# A nanobody against a Megasphaera LysM domain protein

A tryptophan sits on a helix of our target, a LysM peptidoglycan-binding domain-containing protein from Megasphaera, in a site that mixes hydrophobic and charged side chains.

Target sequence: MTLKKWAILVSVSALAGVAWGYCENQLKEKPTAPTVHVVEEGETVWSLARPIADRRGEDIRDTICQLMADNDIGIDAVIYPGQKIVIK

Starting nanobody: EVQLVESGGGVVQPGGSLRLSCAASGFTLDDVATYWYRQAAGIERELIASITYSGIIHYVKSVKGRFTISRDNSENTMYLQMNSLRAEDTGLYYCATLSIDVPTESLSNHWGQGTLVTVSS

Structure prediction before any mutation:
Amino acid sequence: MTLKKWAILVSVSALAGVAWGYCENQLKEKPTAPTVHVVEEGETVWSLARPIADRRGEDIRDTICQLMADNDIGIDAVIYPGQKIVIK
Amino acid sequence: EVQLVESGGGVVQPGGSLRLSCAASGFTLDDVATYWYRQAAGIERELIASITYSGIIHYVKSVKGRFTISRDNSENTMYLQMNSLRAEDTGLYYCATLSIDVPTESLSNHWGQGTLVTVSS
């Protein structure tokens, strides 16, 4: 009885450690917190969306539309230097 | 050739409902992002609801829970269901579309002519 209980405890601990390390790697490699980007001269919704879409592996059209919706950017897609853009 | 035609506006009592329609021709709605805007007198147009290219829906706080945006691709028409209408919802309502062309990295938009909604006792 006790040897089987020890084997189960060791296995559970090993799995918990692997899951904990996996979670840390996911947080380190895929930030999930929203960020605020200050628009620089010459930037467009397109130029902001491209690296985001590449990182997420999504269609850039969806990224552009989401950026515009999240930031109340009008359909003209105009942004200004100094404007704060929330990237979720 | 690209045309958006709104309909369904009118006069309604506070607390009432209206359903706006926007019929598209010359393109398909499933290829574009779709929007409803409104404009009250003396104010710039404001976005109220949108459907992205992939079908994700967004509402501004002032209409969330009261308005429902939708589209019917078989009818090539988009809709705005407006419930619990208030005096501040009075204005000219526009549908609009955004086309995003990836090869040229360009954006273009089209607007309807607007349909008037009046919420009055």

Every structure and binding verdict here comes from computation rather than experiment. Numbering is sequential along each chain, not an antibody scheme, and all mutations are in the nanobody.

## T34S, Y53H and L107F

In CDR2, Y53 hydrogen-bonds to target R61; in CDR3, L107 lies against target W46 and A77. T34 has no steady contact. The predicted effect on binding is favorable, and this variant becomes the baseline. H53 keeps the hydrogen bond, while F107 also reaches target I64. The ring probably fills that hydrophobic surface better, though no mutation is isolated.

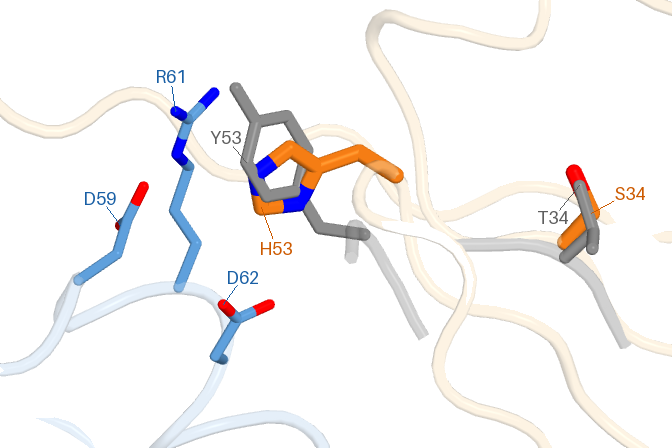
Y53H and T34S, with old side chains gray, new ones orange, and target D59, R61 and D62 blue. In every panel, a dashed line is a polar contact in that particular model; the text goes by what most predictions agree on, which may be fewer bonds.

## I100Y and E105T

I100 nestles among target W46, R61 and I64, while E105 contacts target W46 and forms a salt bridge with R50. The variant is expected to lose much of its affinity. It has no reliable modelled placement, so crowding by tyrosine is only a guess.

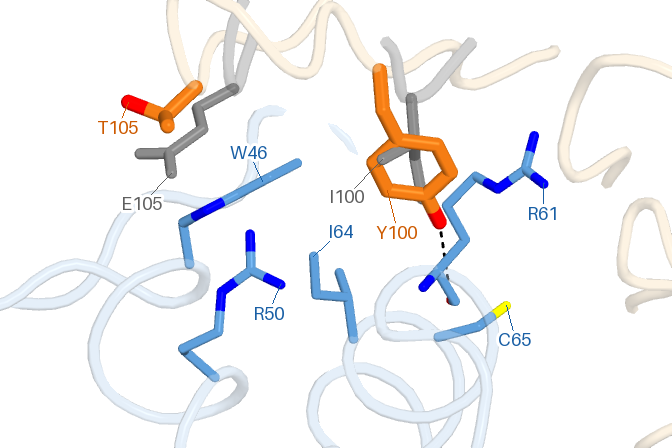
I100Y and E105T with target W46, R50, R61 and I64.

## T97E, E105S and F107R

T97 grazes target I75; E105 and F107 both cover target W46. The modelled interface becomes far weaker. Again the placement is uncertain, but new charges beside hydrophobic surface are plausibly costly.

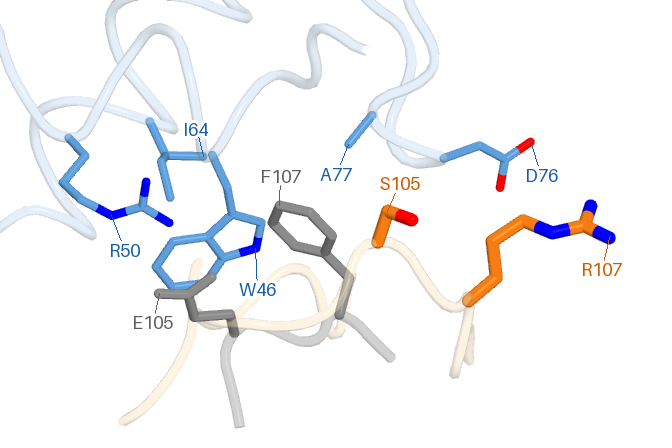
F107R and E105S, superposed on the earlier pose, with target W46, R50, I64 and A77.

## H53N and E105I

H53 and E105 each engage a target arginine, R61 and R50 respectively. The prediction: a worse binder. N53 only brushes target R61 and D62, and I105 keeps target W46 but forfeits the salt bridge. Either loss could matter.

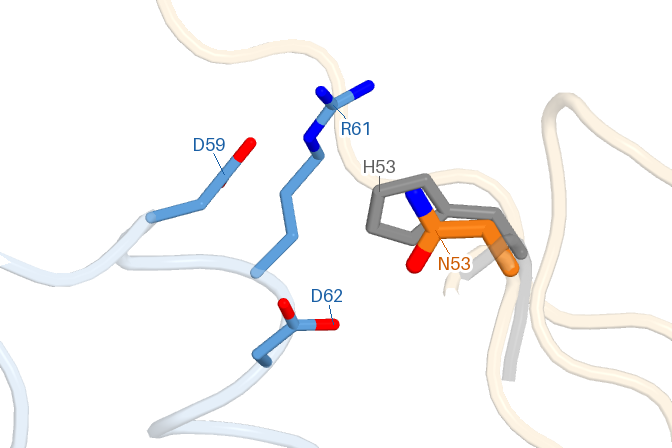
H53N with target D59, R61 and D62.

## S54H, E105D and S106D

S54 hydrogen-bonds to target D62, E105 pairs with target R50, and S106 skims target W46. The computed call on binding is strongly unfavorable. Yet those interactions survive, and H54 adds contact with target D59, so the contacts do not explain the loss.

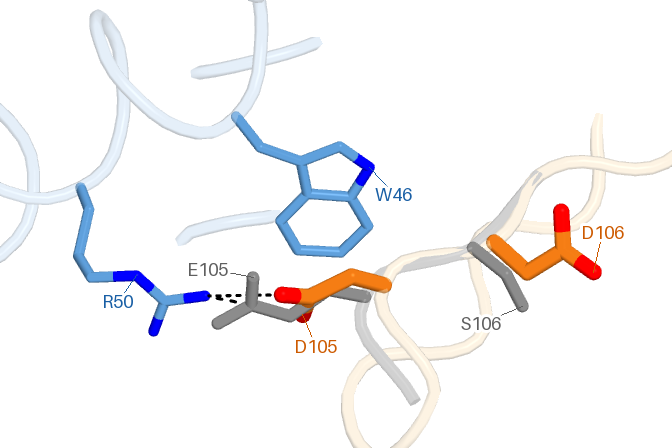
E105D and S106D with target W46 and R50.

## L98I, S106K and F107L

L98 rests on target M68 and I75, S106 is peripheral, and F107 spans target W46, I64 and A77. This variant is predicted to lose affinity sharply. I98 and K106 preserve their positions' contacts, but L107 retains only target A77, suggesting that lost aromatic packing contributes.

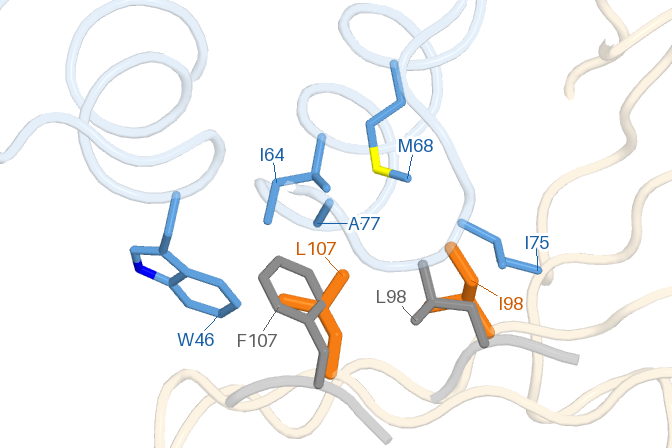
F107L and L98I with target W46, I64, M68, I75 and A77.

## H58Y and S99Y

H58 in CDR2 leans on target A69; S99 in CDR3 makes no lasting contact. Under these mutations the modelled interface becomes stronger, and both are carried forward. The partners are unchanged. Tyrosine may cover the alanine better or steady CDR3, but the contacts cannot tell us.

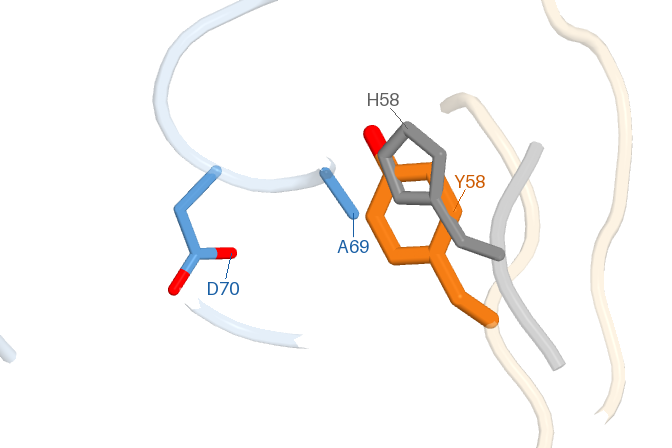
H58Y with target A69 and D70.

## T52R and H53E

In the new baseline, T52 hydrogen-bonds to target D62 and touches C65, while H53 bonds to target D59 and R61. The expected result is a worse binder. R52 gains a salt bridge to target D62, but E53 scarcely reaches R61. Losing histidine's bonds and putting an acid near target D59 probably outweigh the gain.

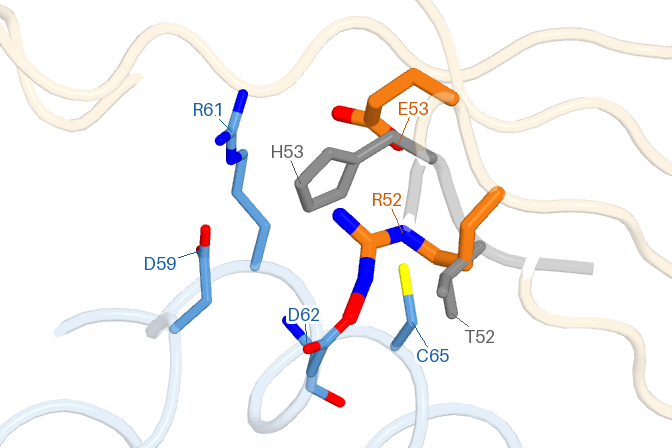
T52R and H53E with target D59, R61, D62 and C65.

## P103E and N109S

In CDR3, P103 has no steady partner and N109 touches target I75. The predicted effect on binding is neutral, so the baseline stays. S109 keeps that contact and E103 finds none, consistent with tolerant positions.

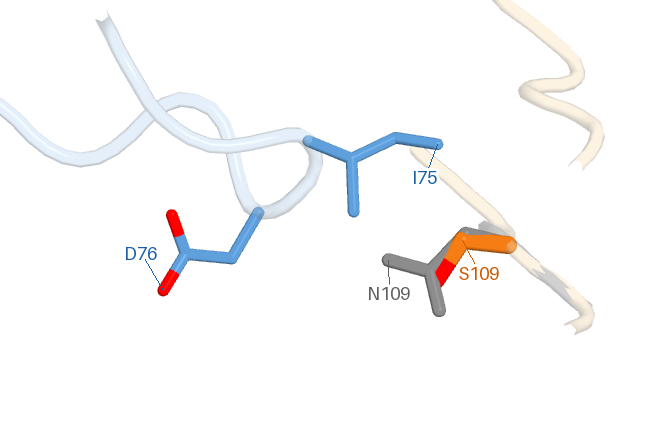
N109S with target I75 and D76.

## S54N, E105Y and S106M

S54 bonds to target D62, E105 pairs with target R50, and S106 grazes target W46. The variant is expected to keep roughly the baseline's affinity and is not adopted. N54 bonds to target D59 and D62, while H53 loses its D59 bond. Y105 still holds target W46, and M106 remains marginal. The salt bridge seems dispensable, at least in this combination.

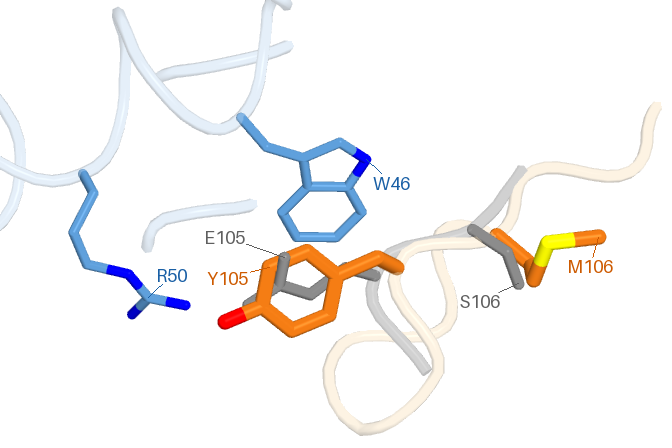
E105Y and S106M with target W46 and R50.

## T28S, L29I and H53F

T28 and L29 in CDR1 lack steady contacts, whereas H53 bonds to target D59 and R61. The computed interface becomes weaker. F53 still lies against R61 but cannot make either hydrogen bond. That is the likeliest cause, since the CDR1 positions remain unengaged.

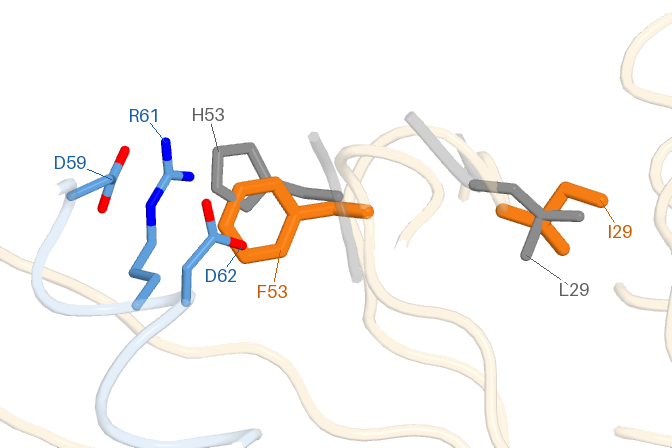
H53F and L29I with target D59, R61 and D62.

## D30S, S108D and N109S

Of these residues, only N109 steadily touches the target, at I75. The prediction: a better binder, and the new baseline. S109 keeps its contact, S30 and D108 make none, and F107 now also reaches target V45. Since N109S was neutral alongside P103E, the other mutations may help indirectly, through charge or loop shape.

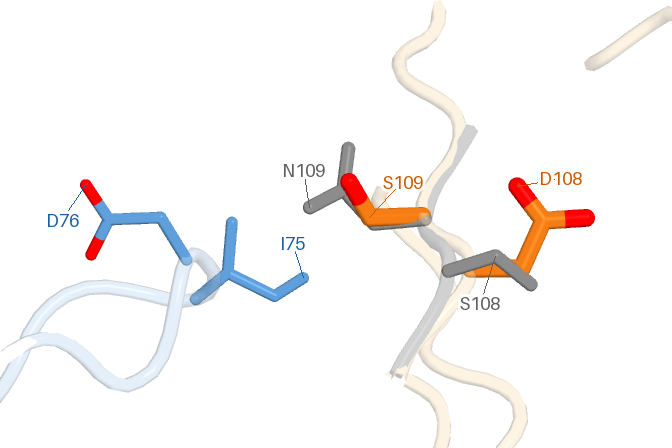
N109S and S108D with target I75 and D76.

## V102I and F107I

V102 fits against target W46, I60 and R61; F107 covers target V45, W46, I64 and A77. The computed verdict on binding is strongly unfavorable. I102 keeps its partners, but I107 holds only target A77. A branched aliphatic side chain apparently lacks the ring's reach.

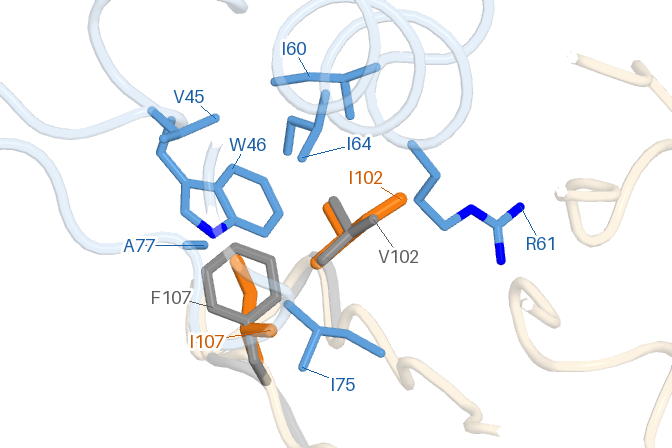
V102I and F107I with target V45, W46, I60, R61, I64 and A77.

## I56V, V102L and F107W

I56 in CDR2 touches target D62, while V102 and F107 share target W46. A large loss of affinity is predicted. V56 withdraws from target D62, and L102 loses target I60. W107 gains a hydrogen bond to the target's D76 backbone but gives up V45 and I64. Shape seems to matter more than hydrophobicity alone.

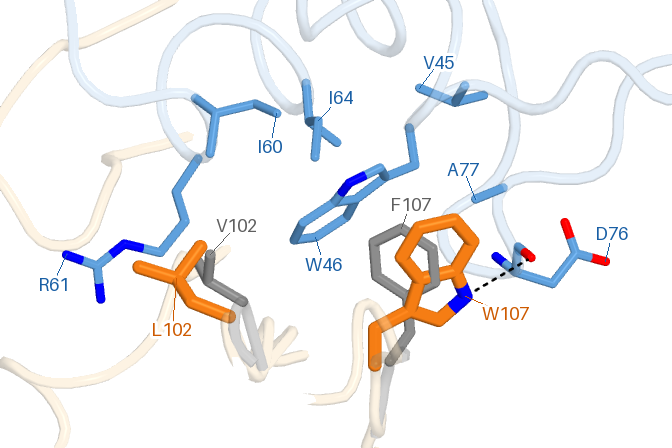
F107W and V102L with target V45, W46, I60, I64 and D76.

## T52N, S54H and T97I

T52 and S54 both hydrogen-bond to target D62, and T97 skims target I75. The modelled interface becomes much weaker. H54 still bonds to D62 and I97 stays marginal, but N52 makes no hydrogen bond and neighboring H53 loses its own. The larger side chains may disturb CDR2's polar network.

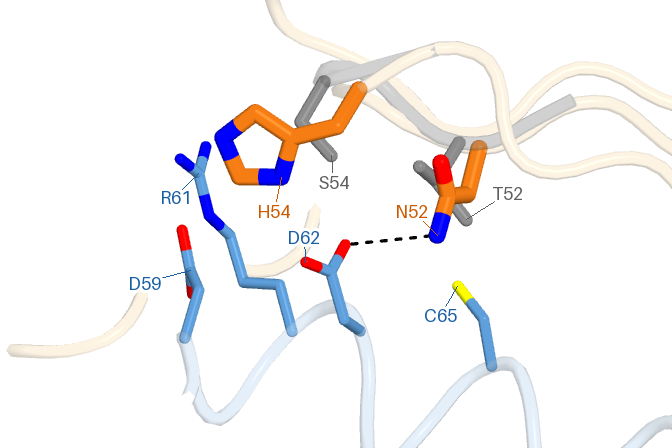
T52N and S54H with target D59, R61, D62 and C65.

## L98V, I100Y and V102I

L98 contacts target M68 and I75; I100 and V102 both meet target W46 and R61. The expectation is a far worse binder. V98 falls short of target M68, while Y100 and I102 keep their partners, and H53 loses its bond to target D59. Lost packing may contribute, but I100Y and V102I each appeared in an earlier large loss too.

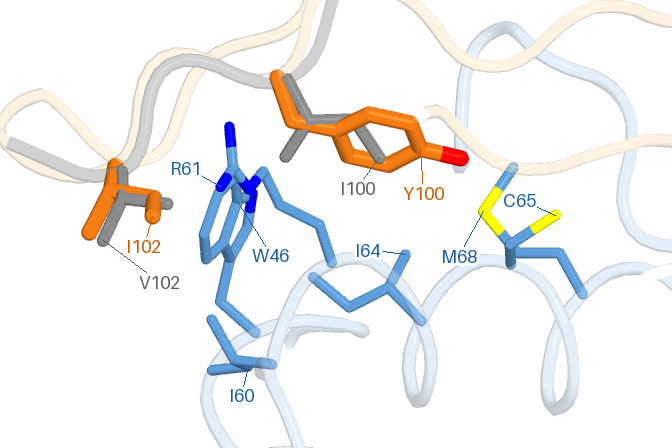
I100Y and V102I with target W46, I60, R61, I64 and M68.

## S34T, H53R and S54R

S34 has no steady contact, while H53 and S54 bond across target D59, R61 and D62. The predicted effect on binding is unfavorable. Both arginines form salt bridges with target D62, and R53 another with D59, but R53 also sits near the target's positive R61. T52 loses its bond to target D62, and V102 leaves target W46. Repulsion and displacement probably outweigh the new pairs.

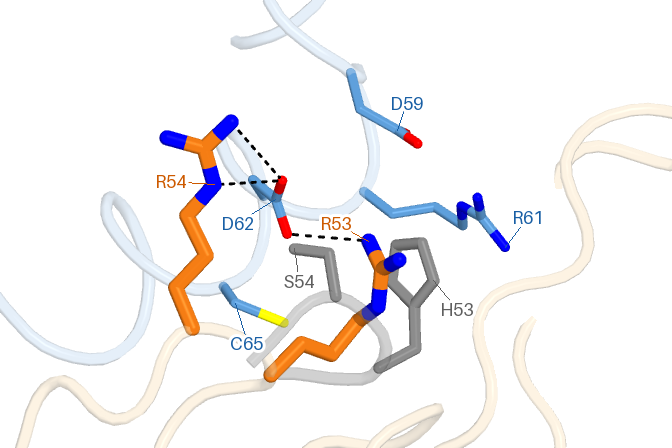
H53R and S54R with target D59, R61, D62 and C65.

## H53R and S54R

Here S34 stays, and only the two hydrogen-bonding CDR2 residues change. The variant is predicted to lose affinity. The salt bridges to target D62, the like-charge encounter and the lost neighboring contacts all recur, so the arginine pair is costly even without S34T.

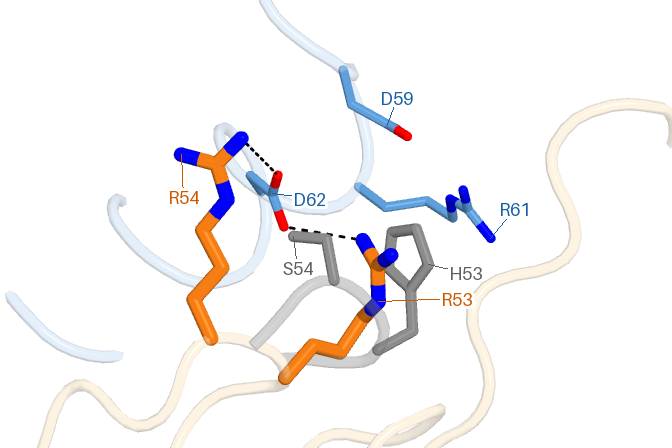
H53R and S54R with target D59, R61 and D62.

## The resulting design

The best design carries D30S, T34S, Y53H, H58Y, S99Y, L107F, S108D and N109S. It is predicted to bind far better than the starting nanobody, with a confidently modelled interface.

Final sequence: EVQLVESGGGVVQPGGSLRLSCAASGFTLSDVASYWYRQAAGIERELIASITHSGIIYYVKSVKGRFTISRDNSENTMYLQMNSLRAEDTGLYYCATLYIDVPTESFDSHWGQGTLVTVSS

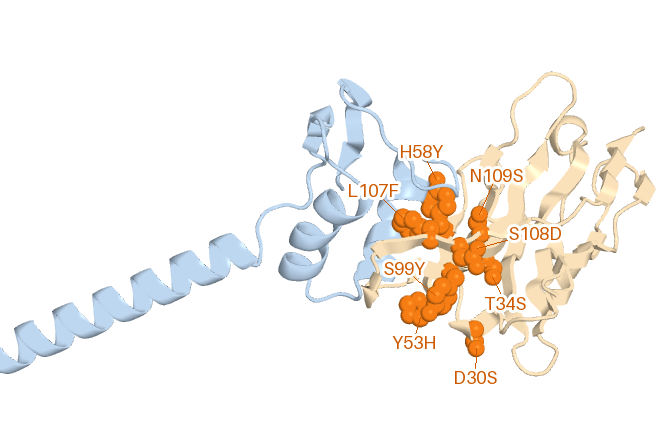
The final complex, with the target pale blue, the nanobody pale orange and the mutated side chains as orange spheres.

## What this target wants

The predictions favor closely fitted hydrophobic side chains around target W46: isoleucine at binder position 100, valine at 102 and phenylalanine at 107. Every variant replacing that phenylalanine fares far worse, though always alongside other mutations. Binder L98 covers target M68 and joins binder Y35, S109 and W111 around target I75, while binder Y58 covers target A69. Binder E105 suits target W46 and R50, although tyrosine is tolerated there in one combination.

Against target D59, R61 and D62, the predictions favor compact hydrogen-bonding residues: binder T52, H53 and S54. They argue against arginines in this stretch, histidine at 54, a purely hydrophobic ring at 53, and reshaping the hydrophobic CDR3 side chains. In these models, an added salt bridge does not appear to repay the loss of well-fitted contacts around it.